Student: What is the target, and where does the binder sit?

Tutor: It is a DUF6974 domain-containing protein from Pseudomonadota, possibly just one domain of it. The site is mostly helical, with aromatic side chains among several lysines. All structures and binding effects here come from computation, not measurement.

Student: Here is the target: MSDIFTSVVLVTFPSEVQYDNWLTKFKTFYNKKAIEFLSENGQISQRASRVWGDDVIRITIIWTYRDYDAYERCQKFHSQWGKVGGKYIAKASGYRGYEVWSDLDVISQG

And the starting 82-residue minibinder: MLAEAVRALLPYLDEDERAVVRRAVEVVSNPRSSNQDAEDALLIAIYQLYFVPGPEDASPESRRARRRVIALFSELAPRYQQ

Modelled complex:
């Protein structure tokens, strides 16, 4: 059974300038030491992707955690980023839940 | 002033801590920086140093240096909130 917890956030920006500012500061905030700290607290991955093929300036950020408690521990840090980055965004929508399937489940059945 | 006070503390910080702290000083010291950029750079450094602790066996000097940087930046950041 998987305890893996996933968080997905779509972030929409009002302009390329606001997006560029946000991204530069995001990379500064989430440096190597920060990522190692999050990993020690049970974060498995954090990936941000620019939405392609749309005239809306948008990214998808996907986090995965070992379990819900890891999500809560790491959220204390992520919420501090929200206080900095929130002033650059037009909209953010979040979706969270437990993993119901992974290709690793198929691969590991061998 | 700020740069001098922080520079004295840098040897007691690790590489990642120094990078974020130097970035904040650079932004704050640049007269072309907006208040928003200055506040953000200070807050990023504060949150990094506060939430991402050094090793538990860190020297007393290292722990004091982190606390001192947090204190300096926390005093300064509100000046840029307008």
């Amino acid at each position: 059974m998987s305890d893996i917890f996933t968080s997905v956030v779509l972030v929409t920006f009002p302009s390329e300038v606001q997006y560029d500012n946000w991204l530069t500061k995001f990379k500064t905030f989430y440096n190597k030491k920060a990522i190692e700290f999050l990993s020690e607290n049970g974060q498995i991955s954090q990936r941000a992707s620019r939405v392609w093929g749309d005239d809306v300036i948008r990214i998808t950020i996907i986090w995965t955690y070992r379990d819900y408690d890891a999500y809560e521990r790491c959220q204390k840090f992520h919420s501090q980023w929200g206080k900095v980055g929130g002033k650059y965004i037009a909209k953010a929508s979040g979706y969270r839940g437990y993993e119901v399937w992974s290709d690793l489940d198929v691969i590991s059945q061998g | 002033m700020l740069a001098e006070a922080v520079r004295a503390l840098l040897p007691y910080l690790d590489e990642d801590e120094r990078a974020v702290v130097r970035r904040a000083v650079e932004v704050v010291s640049n007269p072309r920086s907006s208040n928003q950029d200055a506040e953000d750079a200070l807050l990023i450094a504060i949150y990094q140093l506060y939430f991402v602790p050094g090793p538990e066996d860190a020297s007393p000097e290292s722990r004091r240096a982190r606390r001192r940087v947090i204190a300096l930046f926390s005093e300064l950041a509100p000046r840029y909130q307008q």

What does Gln48Asn/Val52Ile do to this binder?

Tutor: It is predicted to improve binding and becomes the baseline. On helix 3, Asn48 keeps the glutamine's hydrogen bonds to the target's Asn31 and Phe29 backbone. In the following loop, Ile52 still packs against target Lys33, Phe37 and Phe77, and adds Ala34. The larger side chain may fill this hydrophobic patch better, though neither edit is isolated.

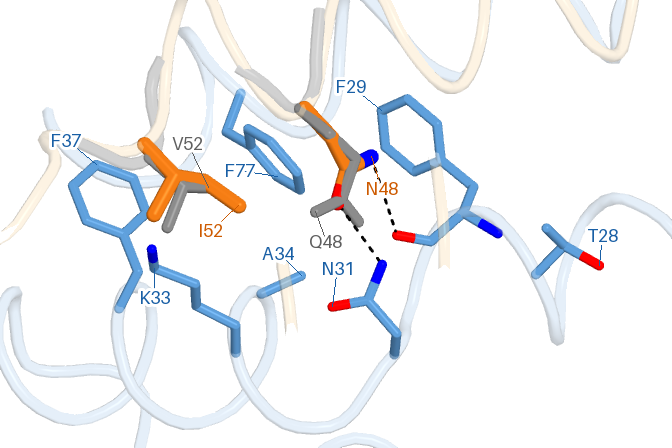
Gln48Asn/Val52Ile near target Phe29, Asn31, Ala34 and Phe37, with old side chains gray, new ones orange and target residues blue. Throughout, dashed lines are the polar contacts of just the one model drawn; the text follows the consensus of the predictions, so the two can differ.

Student: What about Asp40Asn/Ile52Thr?

Tutor: This mutant is expected to be a much weaker binder, with no reliable pose, so its contacts are unknown. Asp40, on helix 3, forms salt bridges with target Lys25 and Lys87 and hydrogen-bonds to Tyr88. Asparagine removes that charge, while threonine brings polarity to the hydrophobic patch. Either could hurt.

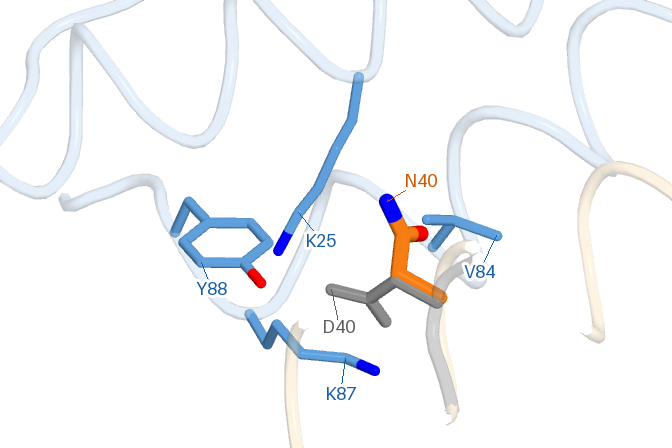
Asp40Asn, overlaid on the earlier pose, beside target Lys25, Lys87 and Tyr88.

Student: And Arg23Met/Asp40Ile/Ile44Arg?

Tutor: It is predicted to impair binding severely, and its placement is uncertain. Arg23, on helix 2, only grazes target Thr28. The likelier problems lie on helix 3: Ile40 cannot form salt bridges, and Arg44 puts a positive charge where isoleucine packs against target Lys25, Thr28, Phe29 and Val84.

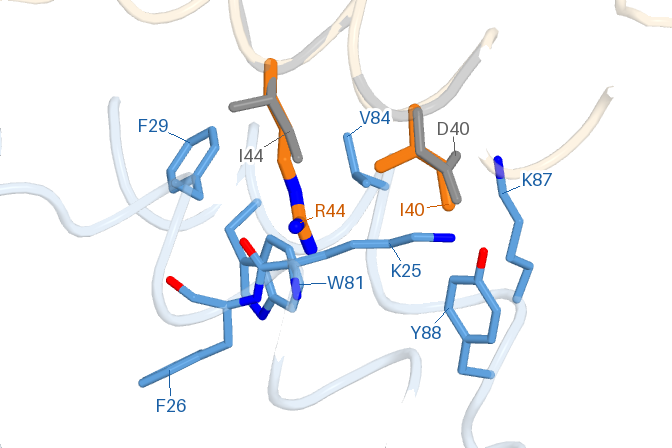
Asp40Ile/Ile44Arg, overlaid on the earlier pose, near target Lys25, Phe29, Val84 and Lys87.

Student: How does Gln36Asn/Asp37Glu fare?

Tutor: A much weaker binder is expected, without a dependable pose. On helix 3, Gln36 rests against target Lys87 and Tyr88, and Asp37 pairs with Lys25. Both edits preserve chemistry but change length, so exact reach may matter.

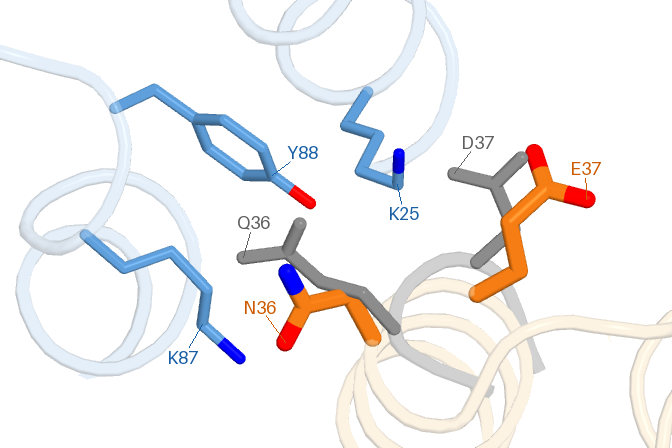
Gln36Asn/Asp37Glu beside target Lys25, Lys87 and Tyr88.

Student: What happens with Gln36Ile/Tyr47Asn?

Tutor: The pair is predicted to impair binding, and the docking is unsure. Tyr47, on helix 3, lies against target Phe29, Gln80 and Val84, a surface asparagine is probably too small to cover. Branched, nonpolar Ile36 may also fit less well than glutamine.

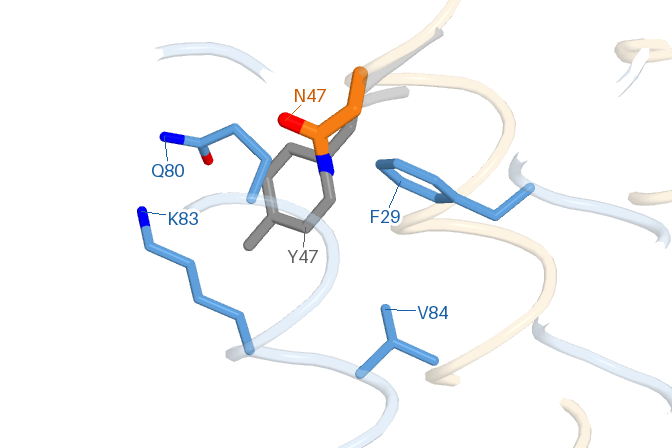
Tyr47Asn near target Phe29, Gln80 and Val84.

Student: And Asp37Tyr/Phe51Asp?

Tutor: This is expected to be a far weaker binder, with no trustworthy pose. Tyr37 cannot keep the salt bridge to target Lys25. Phe51, late in helix 3, packs against target Phe77 and Gln80, where burying an aspartate would probably be costly.

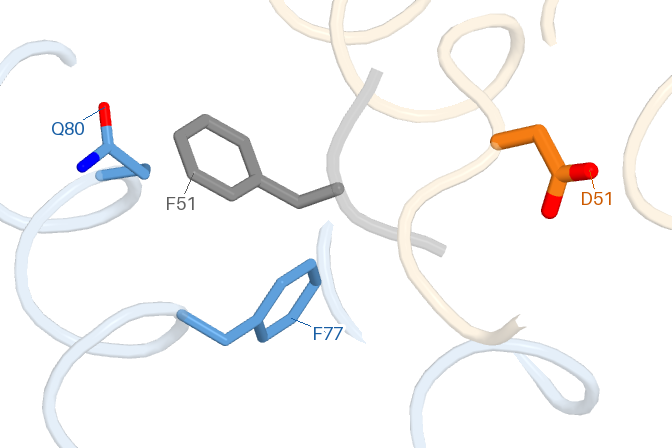
Phe51Asp, overlaid on the earlier pose, beside target Phe77 and Gln80.

Student: What does Glu17Asn/Gln36Glu do?

Tutor: It is predicted to impair binding, again leaving the pose in doubt. Glu17, on helix 2, forms a salt bridge with target Lys33 that neutral asparagine cannot. Glu36 might seem suited to nearby Lys87, but any benefit does not rescue the pair.

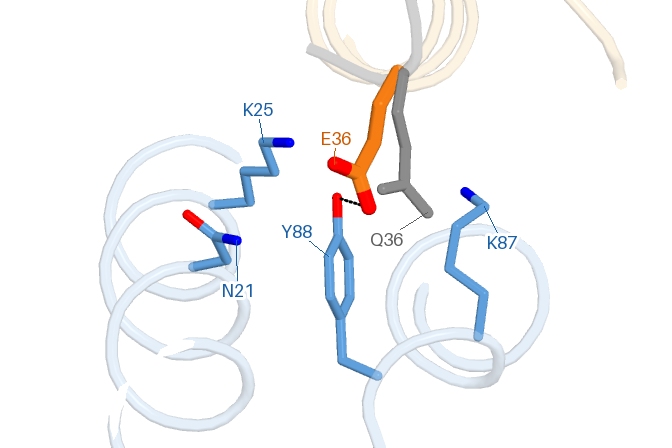
Gln36Glu near target Lys25, Lys87 and Tyr88.

Student: What about Ala3Val/Gly54Pro?

Tutor: The mutant is expected to be a stronger binder, and both edits join the baseline. Position 3, on helix 1, makes no lasting target contact either way, and Pro54 loses glycine's faint touch on target Lys33. Contacts do not explain the gain, though proline might stiffen the loop carrying Ile52.

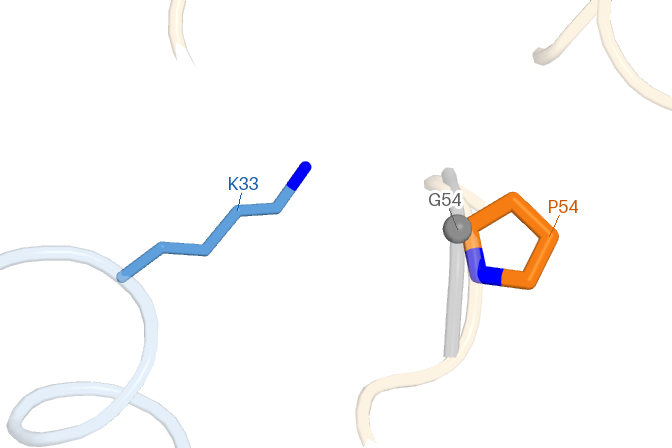
Gly54Pro near target Lys33.

Student: And Phe51Tyr/Phe73Leu?

Tutor: These edits are predicted to improve binding and are carried forward. Tyr51 packs against target Phe77 and Gln80 as phenylalanine does, while the binder's Tyr47 gains contact with target Lys83. Position 73, on helix 4, has no persistent target contact before or after, so any effect there is probably indirect.

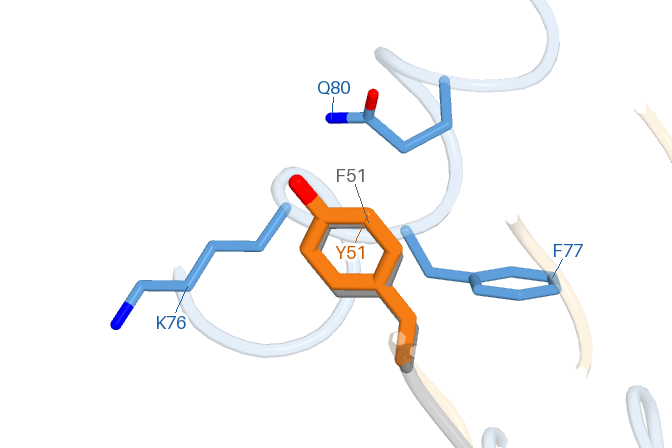
Phe51Tyr beside target Lys76, Phe77 and Gln80.

Student: How does Leu43Asp/Tyr51Phe compare?

Tutor: A weaker binder is expected. Phe51 keeps the same partners, but on helix 3, Leu43 packs against target Val84, whereas Asp43 merely brushes Val84 and Lys87. The binder's Gln36 also loses its contact with Lys87 and its packing and hydrogen bond with Tyr88. Losing leucine's hydrophobic surface may loosen this end of the helix.

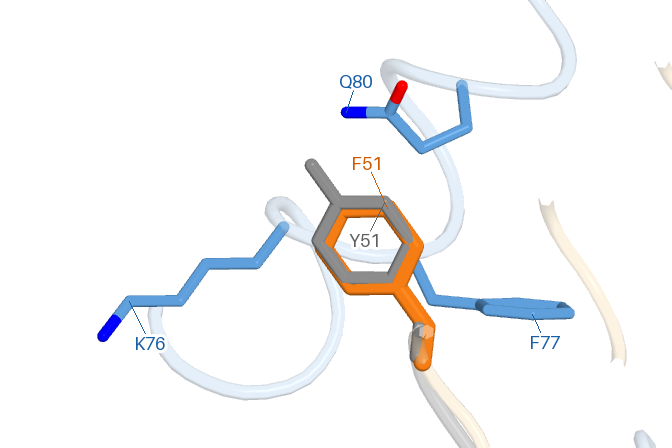
Tyr51Phe near target Lys76, Phe77 and Gln80.

Student: What happens with Glu17His/Pro53Met?

Tutor: It is predicted to impair binding sharply. Glu17's salt bridge to target Lys33 disappears, as does the packing of loop residue Pro53 against target Phe37, and neither replacement finds a stable partner. Tyr47 also leaves target Lys83. Both the acid and the rigid ring may matter.

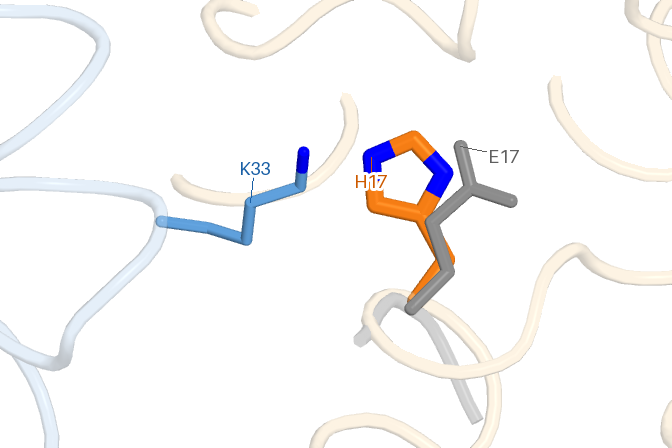
Glu17His near target Lys33.

Student: And Gln36Gly/Asp40Glu?

Tutor: This mutant is expected to be a much weaker binder and cannot be placed reliably. Glycine removes the side chain that meets target Lys87 and Tyr88, and can destabilize a helix. Glu40 keeps the charge but may be too long for aspartate's place between target Lys25 and Lys87.

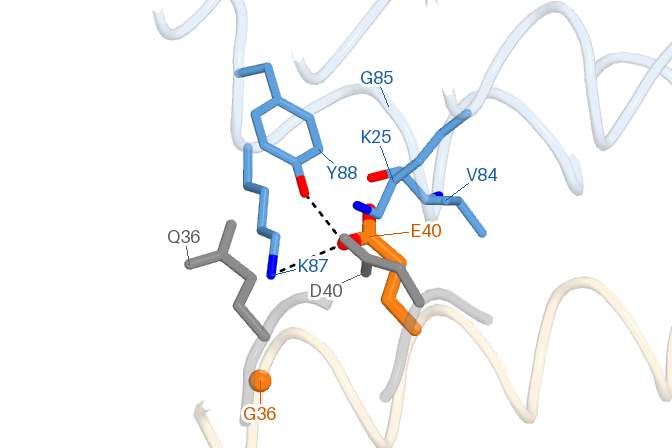
Gln36Gly/Asp40Glu among target Lys25, Val84, Lys87 and Tyr88.

Student: What about Glu39Tyr/Ile52Val?

Tutor: Together they are predicted to impair binding. Glu39, on helix 3, only skims target Lys87 in this baseline, and tyrosine makes no lasting contact. Val52 keeps all of isoleucine's partners, even Ala34. Elsewhere, Asp40 stops packing against target Tyr88, and Tyr47 against Lys83. A subtle shift is plausible, but which edit causes it is unclear.

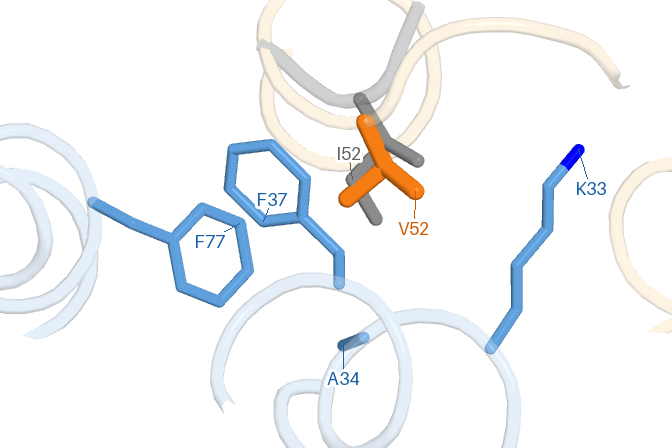
Ile52Val beside target Lys33, Ala34, Phe37 and Phe77.

Student: And Tyr51Phe/Gln81Arg?

Tutor: Predicted binding is essentially unchanged, so the baseline stays. Either ring at 51 packs against target Phe77 and Gln80, and loop position 81 makes no steady contact with either side chain. The hydroxyl therefore looks dispensable, which suggests that Leu43Asp drives the loss in Leu43Asp/Tyr51Phe.

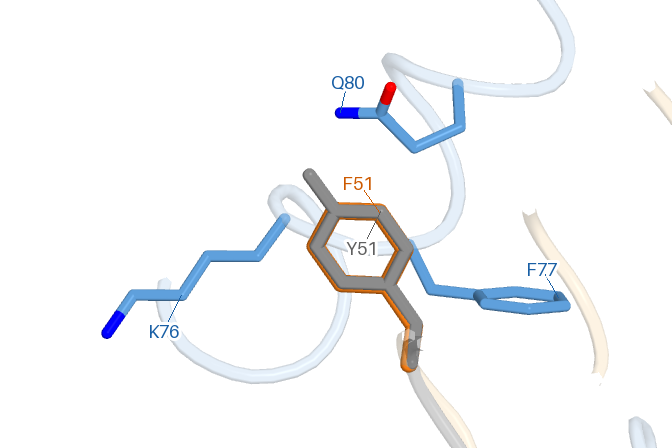
Tyr51Phe with target Lys76, Phe77 and Gln80.

Student: What does Asp16Glu/Arg23Asn/Asn48Tyr do?

Tutor: It is expected to be a stronger binder and becomes the baseline. On helix 2, Glu16 keeps its contact with target Lys33 and adds a backbone hydrogen bond with Asn31, while position 23 remains marginal. Tyr48 gives up the bond to target Phe29, but still hydrogen-bonds to Asn31 and now packs against Asn31 and Lys33. The binder's Asp14 also gains packing on Lys33.

That closer fit may outweigh the costs: the binder's Arg66 comes near the like-charged Lys33, and Gln36, Ile44 and Tyr47 lose packing on target Lys87, Thr28 and Phe29, respectively.

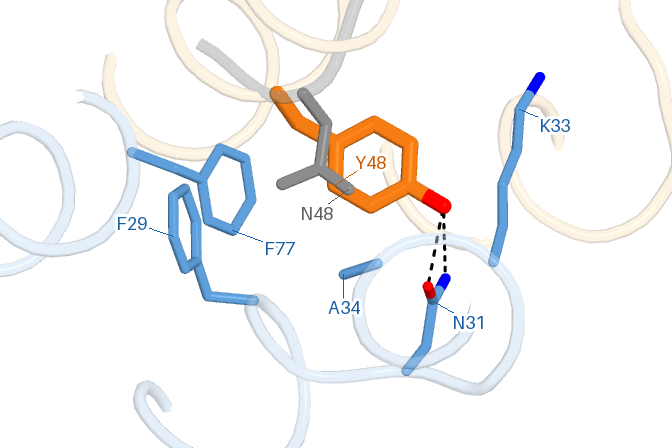
Asn48Tyr near target Phe29, Asn31 and Lys33.

Student: How does Asp37Asn/Pro53Leu fare?

Tutor: It is predicted to impair binding greatly. Asn37 makes a hydrogen bond to target Lys25 in place of a salt bridge, Leu53 hardly reaches target Phe37, and Tyr48 loses its packing on Lys33. Weakening separate anchors together may explain the size of the drop.

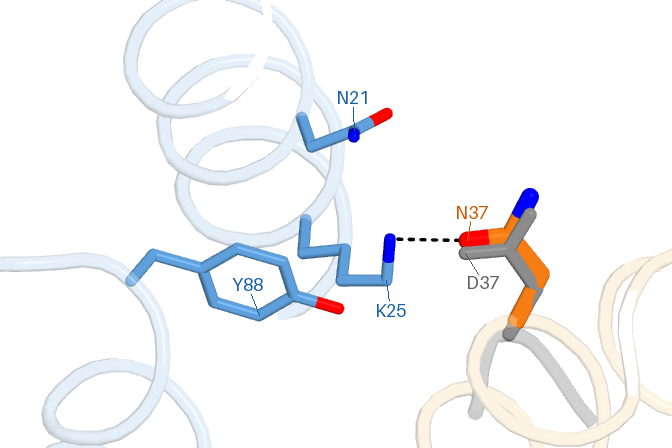
Asp37Asn near target Asn21, Lys25 and Tyr88.

Student: Which design is best overall?

Tutor: The baseline carrying Ala3Val/Asp16Glu/Arg23Asn/Gln48Tyr/Phe51Tyr/Val52Ile/Gly54Pro/Phe73Leu relative to the start. It is expected to be a far stronger binder, and its interface is modelled with confidence.

Its sequence is: MLVEAVRALLPYLDEEERAVVRNAVEVVSNPRSSNQDAEDALLIAIYYLYYIPPPEDASPESRRARRRVIALLSELAPRYQQ

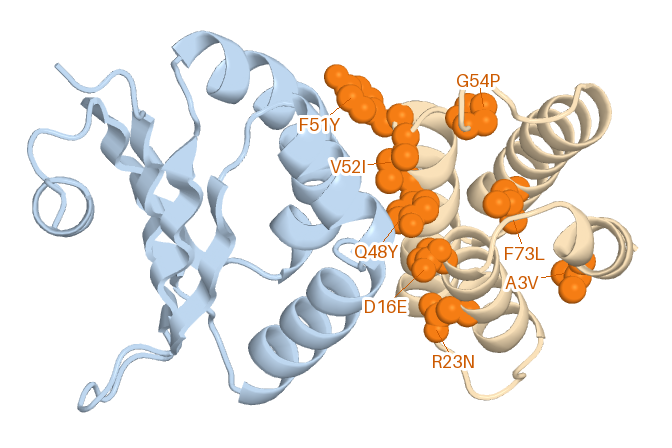
The final complex, with the target pale blue, the binder pale orange and side chains that differ from the start as orange spheres.

Student: What does this target want from a binder?

Tutor: The predictions favor acids facing its lysines: Asp14 and Glu17 at target Lys33, Asp37 and Asp40 at Lys25, and Glu39 and Asp40 at Lys87. Gln36 and Asp40 supply hydrogen bonds to target Tyr88, while Glu16 and Tyr48 engage Asn31.

Between these, they favor hydrophobic cover: Leu43, Ile44 and Tyr47 around target Val84, either phenylalanine or tyrosine at 51 against Phe77, and Ile52 and Pro53 against Phe37.

Since the edits come in groups, individual roles remain inferences. Still, the predictions argue against neutralizing the acids at 17, 37 and 40, lengthening those at 37 and 40, putting charges at 43, 44 or 51, shrinking Tyr47, or replacing Gln36 or Pro53.